Variants of a minibinder against a CtsR protein

The target was a CtsR N-terminal HTH domain-containing protein from Bacillota.

Target sequence: MSNLADIIEQFILRKLSDENNDIVILKRNELADEIECAPSQISYVLSTRFTTERGFIVESRRGLGGFVRIARIAVKPHSVYEDVAQKIDETTTLEEVMAVLEFWQLRDLITEREMVLLQQFVTMIYKVFASQDRVGMLRMIFLTLGKFS

Starting binder: NGLSEEEQQEIFLEEVEEVLEELEELLEEVEDEEIKDLLRMLIEFAREIKESGDPFGLIVQKIILAFLKKKAKQ

Predicted starting complex, target first:
């Protein structure tokens, strides 16, 4: 009984590790039935064990069948994307971000389509958001890129 | 066990529609013309994502939308 949260955590981690799955989409009620626990126990584990500090992004939808998306942010401790994300700060210029994106595309780390998309978004982000807000946004975008490359 | 490919596609399309609805609501509420231009670009791209099924584009839009919603509350 004291191990229910550990059992739930290990079950989710196993699904994430199957066949290079860095993203898992689950129906909360089906998961609860399979483990034989209440859906609220699933929600508790997700909020306490699958945090961004531990390398996870959890998105939960309640009104459309209770789907949960769990994504692992970093597979390796020192990815190229993580290194750049850590160096972005309030002094980082638009030109510097544009150059990083171009360099990544030339190195085949992102596609040309991804580069063009990101360049358009980053340009508008610099026009619209104050420097503190855009730093957080840019860091999250770059950390997420590692999951799709 | 995980979701089938068909179930994953249904979830993806529902999420794109939710993003579109939220973007259109913000476009009607916002007065800043630069934010409106960003919202119009996001709406147009979300429609392209709906047709292509591109999960990378959807995730980027959800991140930008989350920050826009936070800014609108301030």
């Amino acid at each position: 009984m004291s191990n229910l949260a550990d059992i739930i955590e290990q079950f989710i981690l196993r699904k994430l590790s199957d066949e290079n799955n860095d993203i898992v989409i689950l129906k909360r009620n089906e998961l609860a039935d399979e483990i034989e626990c209440a859906p609220s126990q699933i929600s508790y584990v997700l909020s306490t064990r699958f945090t961004t500090e531990r390398g996870f992004i959890v998105e939960s939808r309640r009104g459309l069948g209770g789907f949960v998306r769990i994504a692992r942010i970093a597979v390796k401790p020192h990815s190229v994307y993580e290194d750049v994300a850590q160096k972005i700060d309030e002094t980082t210029t638009l030109e510097e971000v544009m150059a990083v994106l171009e360099f990544w595309q030339l190195r085949d780390l992102i596609t040309e389509r991804e580069m063009v998309l990101l360049q358009q978004f980053v340009t508008m982000i610099y026009k619209v958001f104050a420097s503190q807000d855009r730093v957080g946004m840019l860091r999250m975008i770059f950390l997420t890129l590692g999951k799709f490359s | 066990n995980g979701l089938s490919e068909e179930e994953q596609q249904e979830i993806f399309l529902e999420e794109v529609e939710e993003v579109l609805e939220e973007l259109e609501e913000l476009l009607e509420e916002v007065e800043d013309e630069e934010i409106k231009d960003l919202l119009r670009m996001l709406i147009e791209f979300a429609r392209e994502i709906k047709e292509s099924g591109d999960p990378f584009g959807l995730i980027v839009q959800k991140i930008i939308l989350a920050f826009l919603k936070k800014k609108a509350k301030q």

All structures and effects described here were computed, and none was confirmed by experiment.

With the swap Q8I, the starting binder was predicted to bind the target about as before. Position 8 lies in binder helix 1. Neither version could be placed reliably on the target, so there were no contacts to compare, and the start remained the reference.

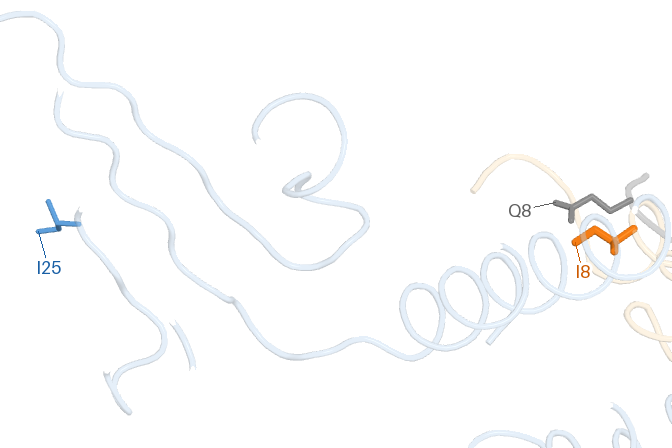
Q8I with target I25, the old side chain in gray, the new one in orange and the target residue in blue. These views use one predicted model apiece and draw its polar contacts as dashes; the text follows the consensus of the predictions, so the two can differ.

Predicted binding after V60I, in helix 3: essentially unchanged. Isoleucine is only one methylene larger than valine, and the binder's placement stayed uncertain with either. V60 was kept.

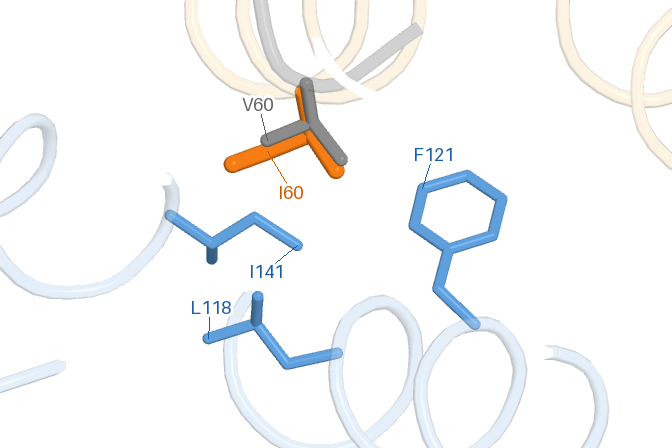
V60I with target L118, F121 and I141.

The binder was altered by I59A, also in helix 3, and its modelled grip tightened. It now took a well-defined position, with A59 against target F148. The smaller side chain may have let the helix settle beside that ring, although there was no reliable view of I59 for comparison. This variant became the reference.

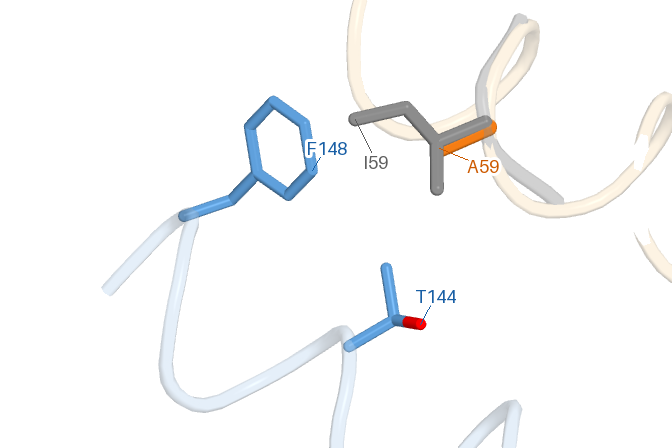
I59A with target T144 and F148.

Given E34K in helix 2, the binder was expected to bind much as the reference did. E34 had rested against target K127, whereas K34 only grazed K127 and V128. Reversing the charge beside a lysine made little difference, which suggested that attraction there mattered little. E34 stayed.

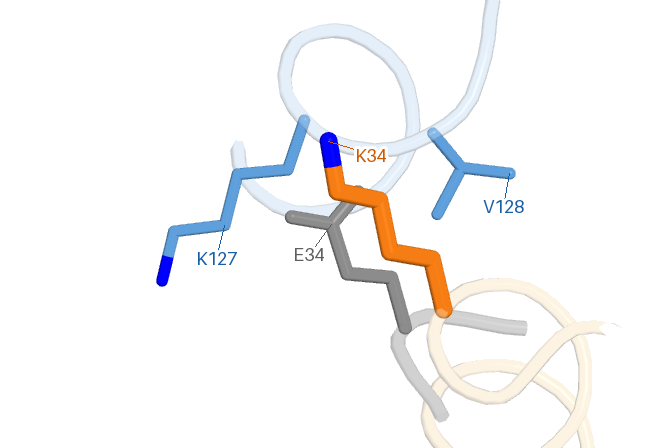
E34K with target K127 and V128.

Once E34W was introduced, the binder was predicted to bind more loosely. Where glutamate had met target K127, the tryptophan variant gave no dependable arrangement. Since lysine had been tolerated, the bulky ring seemed a likelier cause than the loss of negative charge. The swap was dropped.

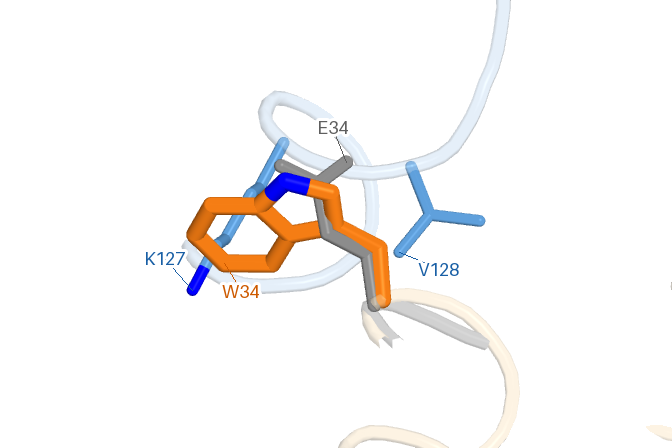
E34W laid onto the reference pose, with target K127 and V128.

Computed binding after L68F, in helix 3: greatly reduced. L68 had packed against target F129, and with F68 the binder could no longer be placed with confidence. The space beside F129 may suit a branched aliphatic chain better than a second rigid ring. Leucine was retained.

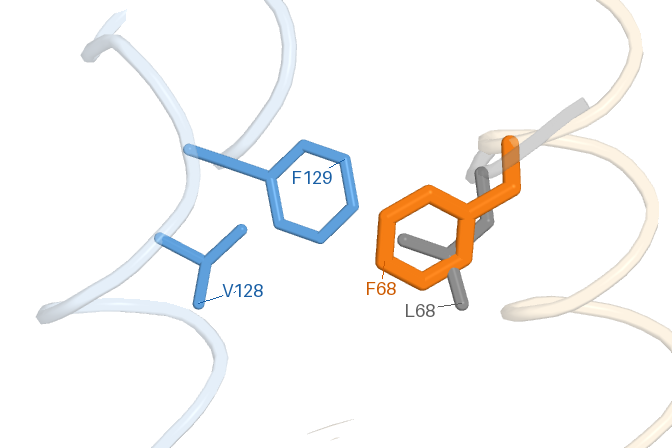
L68F laid onto the reference pose, with target V128 and F129.

The swap G57M altered helix 3, and the predicted grip became much tighter. Glycine had only brushed target L117, while methionine reached E114, L117, L118 and F121. A flexible nonpolar chain plausibly filled an empty, largely hydrophobic patch, and methionine also favors a helix more than glycine does. Elsewhere, binder M41 met target Q120 and binder E48 met target R113. The gain came even though binder D54 approached the like charge of target E114, binder F56 left target E114 and L117, and binder F67 left target G136. G57M joined I59A in the reference.

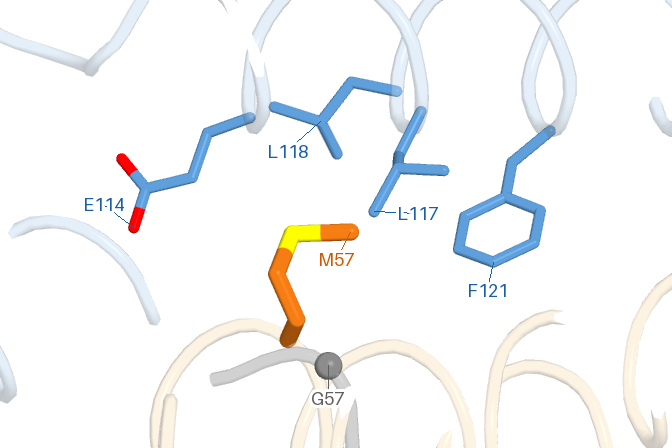
G57M with target E114, L117, L118 and F121.

With K71V near the end of helix 3, the binder was expected to bind far worse. K71 had lain across target V128 and F129, but valine reached only F129. Lysine's long hydrocarbon stem probably served as a packing surface. Binder F56 and F67 regained target E114 and G136, respectively, without making up the loss, and K71 was kept.

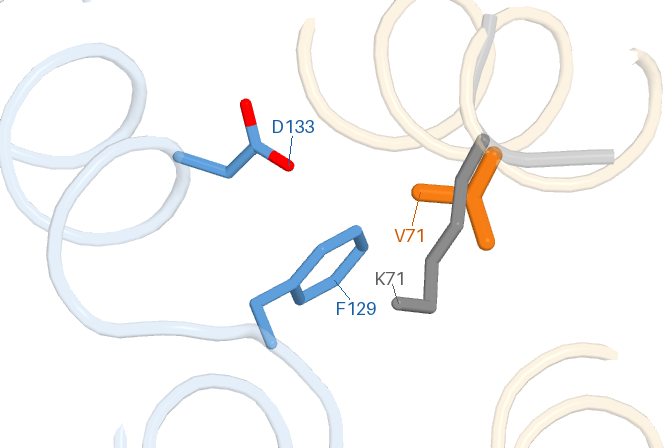
K71V with target F129 and D133, the old binder laid onto the new pose.

When K71Y was made, the binder was modelled as binding more loosely. Tyrosine kept target F129 and traded V128 for D133. The pose shifted, bringing binder L3, I11 and F56 against target I25, F67 and E114, respectively, while binder E48, I64 and F67 lost target R113, I125 and F129. Both replacements for K71 had given up V128, consistent with a role for that contact, though the shift blurred the comparison. The reference stood.

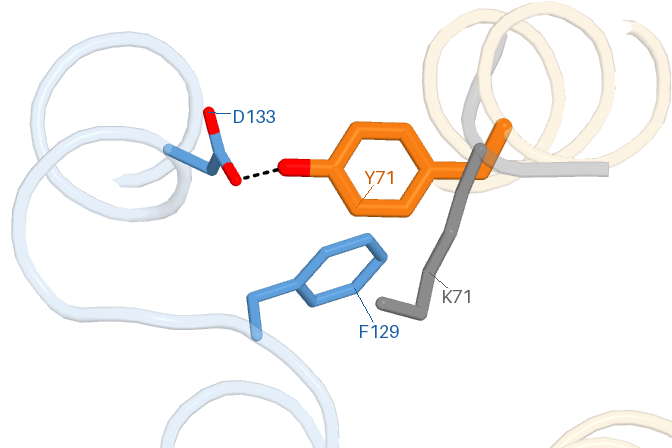
K71Y with target F129 and D133, the old binder laid onto the new pose.

Predicted binding after I63P: sharply reduced. I63 had sat in the middle of helix 3 against target M140 and I141, and the proline variant had no reliable placement. Proline lacks the backbone hydrogen needed for helical bonding, so it probably distorted the helix as well as removing nonpolar packing. It was not carried forward.

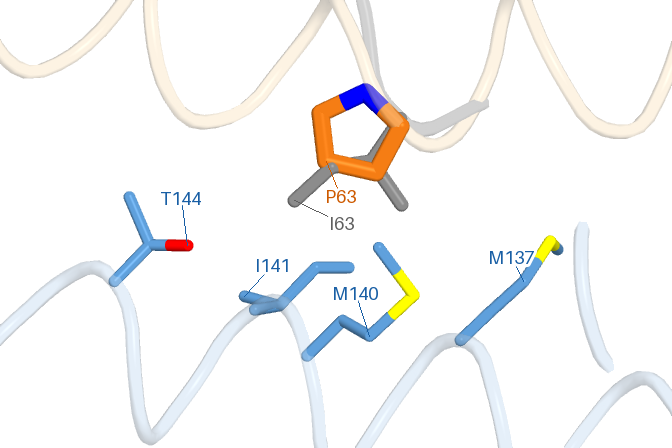
I63P laid onto the reference pose, with target M137, M140, I141 and T144.

The binder was altered by L38Y in helix 2, which left its computed grip about as it was. Tyrosine touched target M124 and V128, as leucine had. Binder I64 gained target M124, while binder M41 lost target Q120 and F121, and binder E48 lost target R113. The ring appeared to fit without any net benefit, so the reference was unchanged.

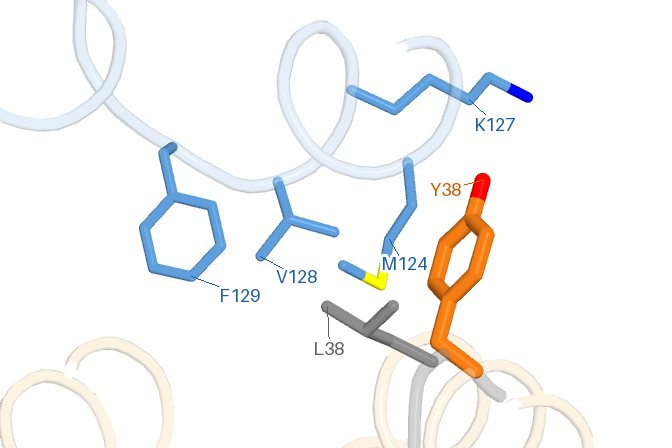
L38Y with target M124, K127, V128 and F129.

Given M41L in helix 2, the binder was expected to bind about equally well. Methionine had contacted target Q120, F121 and M124, and leucine kept the first two. The contact with M124 from this position seemed dispensable. M41 stayed.

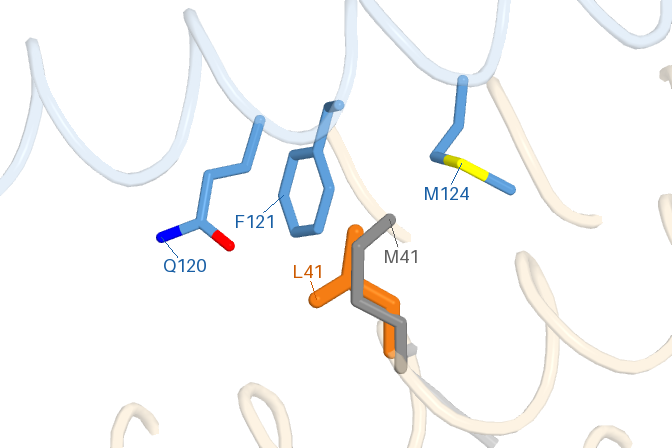
M41L with target Q120, F121 and M124.

Once L42F was placed in helix 2, the binder was predicted to bind far more loosely. L42 had packed against target F121. Phenylalanine kept that contact and added target M124, as did binder F45, but binder M41 lost target Q120 and F121, and binder Q61 also lost F121. The larger ring may have crowded its neighbors away from the target. The swap was rejected.

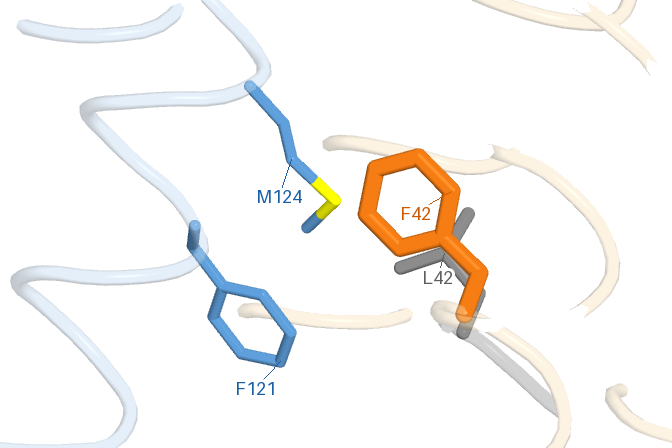
L42F with target F121 and M124, the old binder laid onto the new pose.

Modelled binding after I63F: greatly reduced. The fit of isoleucine against target M140 and I141 gave way to an uncertain placement of the whole binder. Phenylalanine is nonpolar and compatible with a helix, so this result suggested that side-chain shape mattered here as well as an intact backbone. I63 was kept.

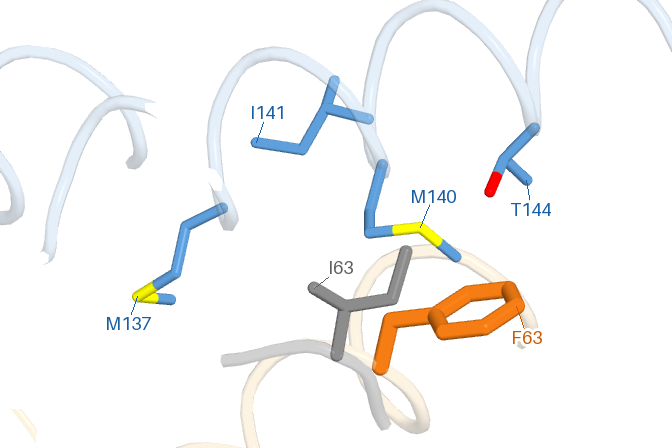
I63F with target M137, M140, I141 and T144.

Helix 3 was altered by F67M, and the predicted grip loosened considerably. F67 had spanned target F129, D133, M137 and M140, and methionine held all but M140. Binder I64 lost target I125, and the salt bridge from binder K70 to target D133 broke, although binder F56 gained target E114. The cost may have come from this wider rearrangement. F67 remained.

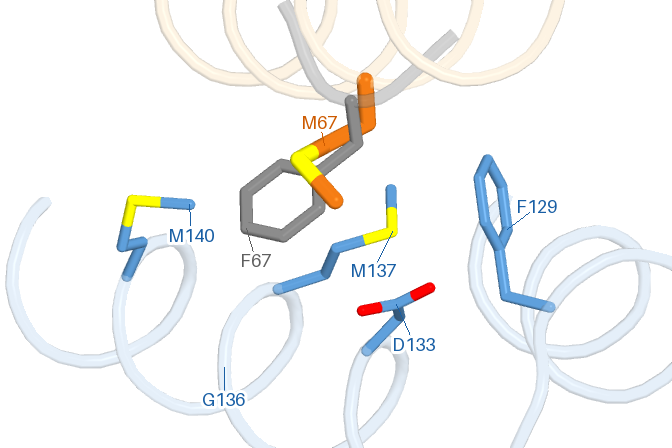
F67M with target F129, D133, G136, M137 and M140.

With F56A near the start of helix 3, the binder was expected to bind better. The ring had touched target L118, T144, L145 and F148, whereas alanine touched only F148. Binder L42 gained target M124, while binder M41 lost target Q120 and F121, and binder E48 lost its packing against target R113. The contacts alone did not explain the gain, though less bulk may have let the helices seat more comfortably. F56A was added to the reference.

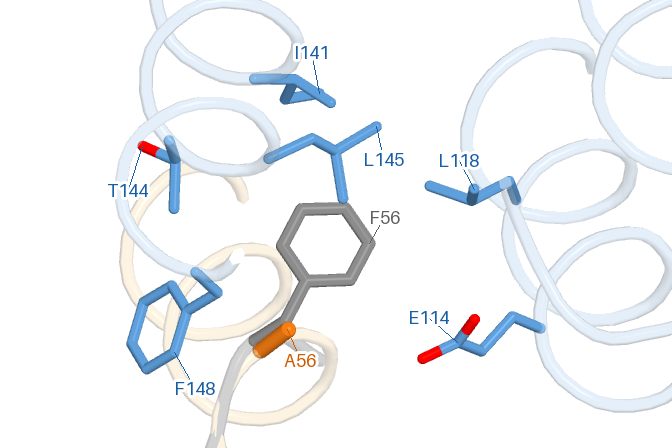
F56A with target E114, L118, I141, T144, L145 and F148.

Once L38A was introduced, the binder was predicted to bind more tightly. Leucine had met target M124 and V128. Alanine kept only M124, which binder I64 now also reached. That I64 contact had appeared with L38Y too, without benefit, so it was unlikely to be the whole explanation. The site apparently tolerated bulk but did not need it. L38A was carried forward.

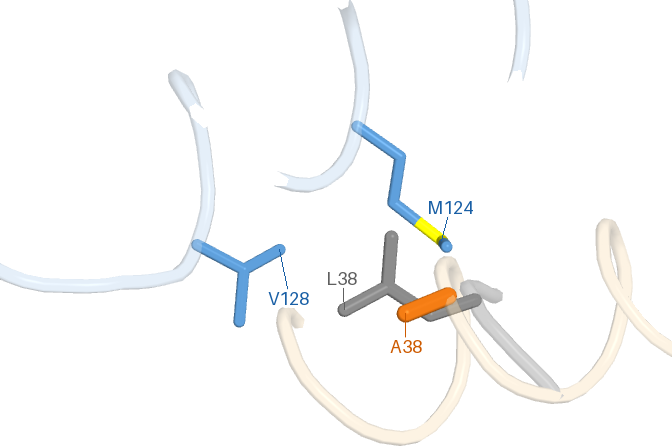
L38A with target M124 and V128.

Computed binding after F67G: about unchanged. In this reference F67 lay against target F129, M137 and M140, while glycine only skimmed F129 and M137. The contacts did not explain why removing the side chain was tolerated when methionine had been so costly. F67M had been tried before F56A and L38A, so the different background may have mattered. F67 was kept.

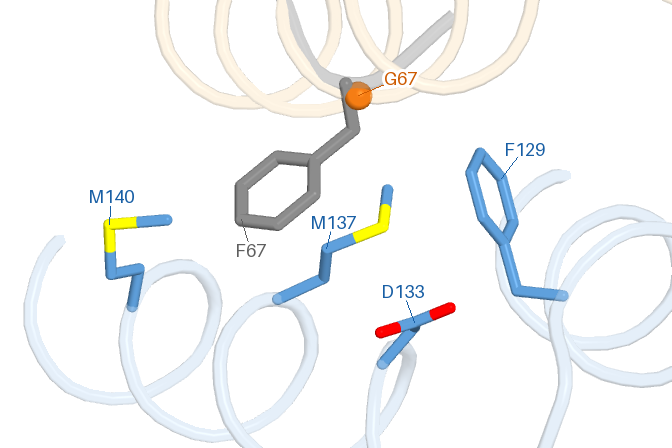
F67G with target F129, D133, M137 and M140.

The binder was again altered by M41L, now alongside A38 and A56, and its modelled grip stayed about as it was. Methionine and leucine each touched only target M124. The two seemed interchangeable in both backgrounds, and M41 was retained.

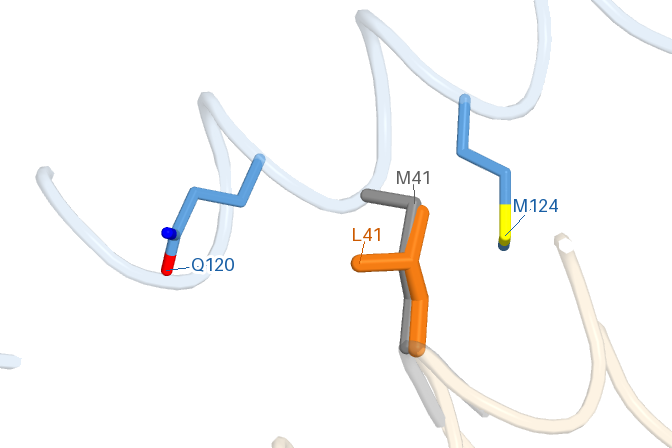
M41L with target Q120 and M124.

The best design overall carried L38A, F56A, G57M and I59A. It had a confidently modelled interface and was predicted to bind far better than the start.

Final binder: NGLSEEEQQEIFLEEVEEVLEELEELLEEVEDEEIKDALRMLIEFAREIKESGDPAMLAVQKIILAFLKKKAKQ

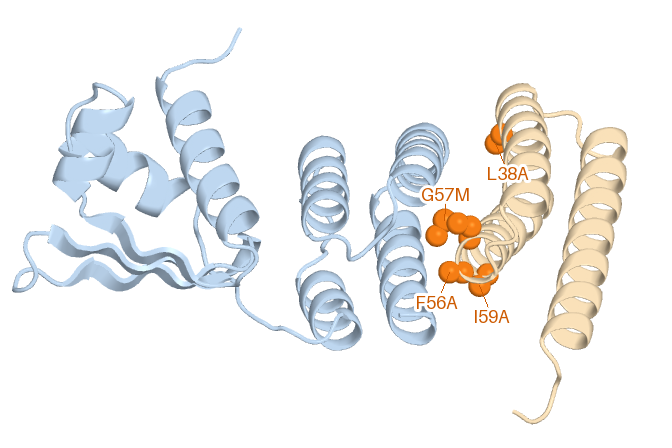
The final complex, with the target in pale blue, the binder in pale orange and the side chains that differ from the start as orange spheres.

The predictions favored a binder that laid helices 2 and 3 across the target's largely nonpolar helical surface from L117 to F148. On helix 3, they favored methionine at 57 to reach target L117 and L118, and small side chains at 56 and 59 beside target F148. Aliphatic residues continued the interface, with binder V60 and I64 on target F121 and I141, binder I63 on target M140 and I141, and binder L68 on target F129. At 71, a long lysine spanning target V128 and F129 did best.

On helix 2, the predictions favored alanine at 38 against target M124 and leucine at 42 against target F121 and M124. Binder F45 and I49 covered target L117, and binder E48 and E51 formed salt bridges with target R113, though no swap tested these four. Position 41 accepted methionine or leucine, and position 34 accepted either charge.

The swaps to avoid, by predicted binding, were aromatic rings at 34, 42, 63, 68 and 71, proline at 63, valine at 71 and, at least in the background tested, methionine at 67. Touching more of the target was no dependable guide: added bulk helped only at 57, where glycine had left room, and the other gains came from trimming side chains to alanine.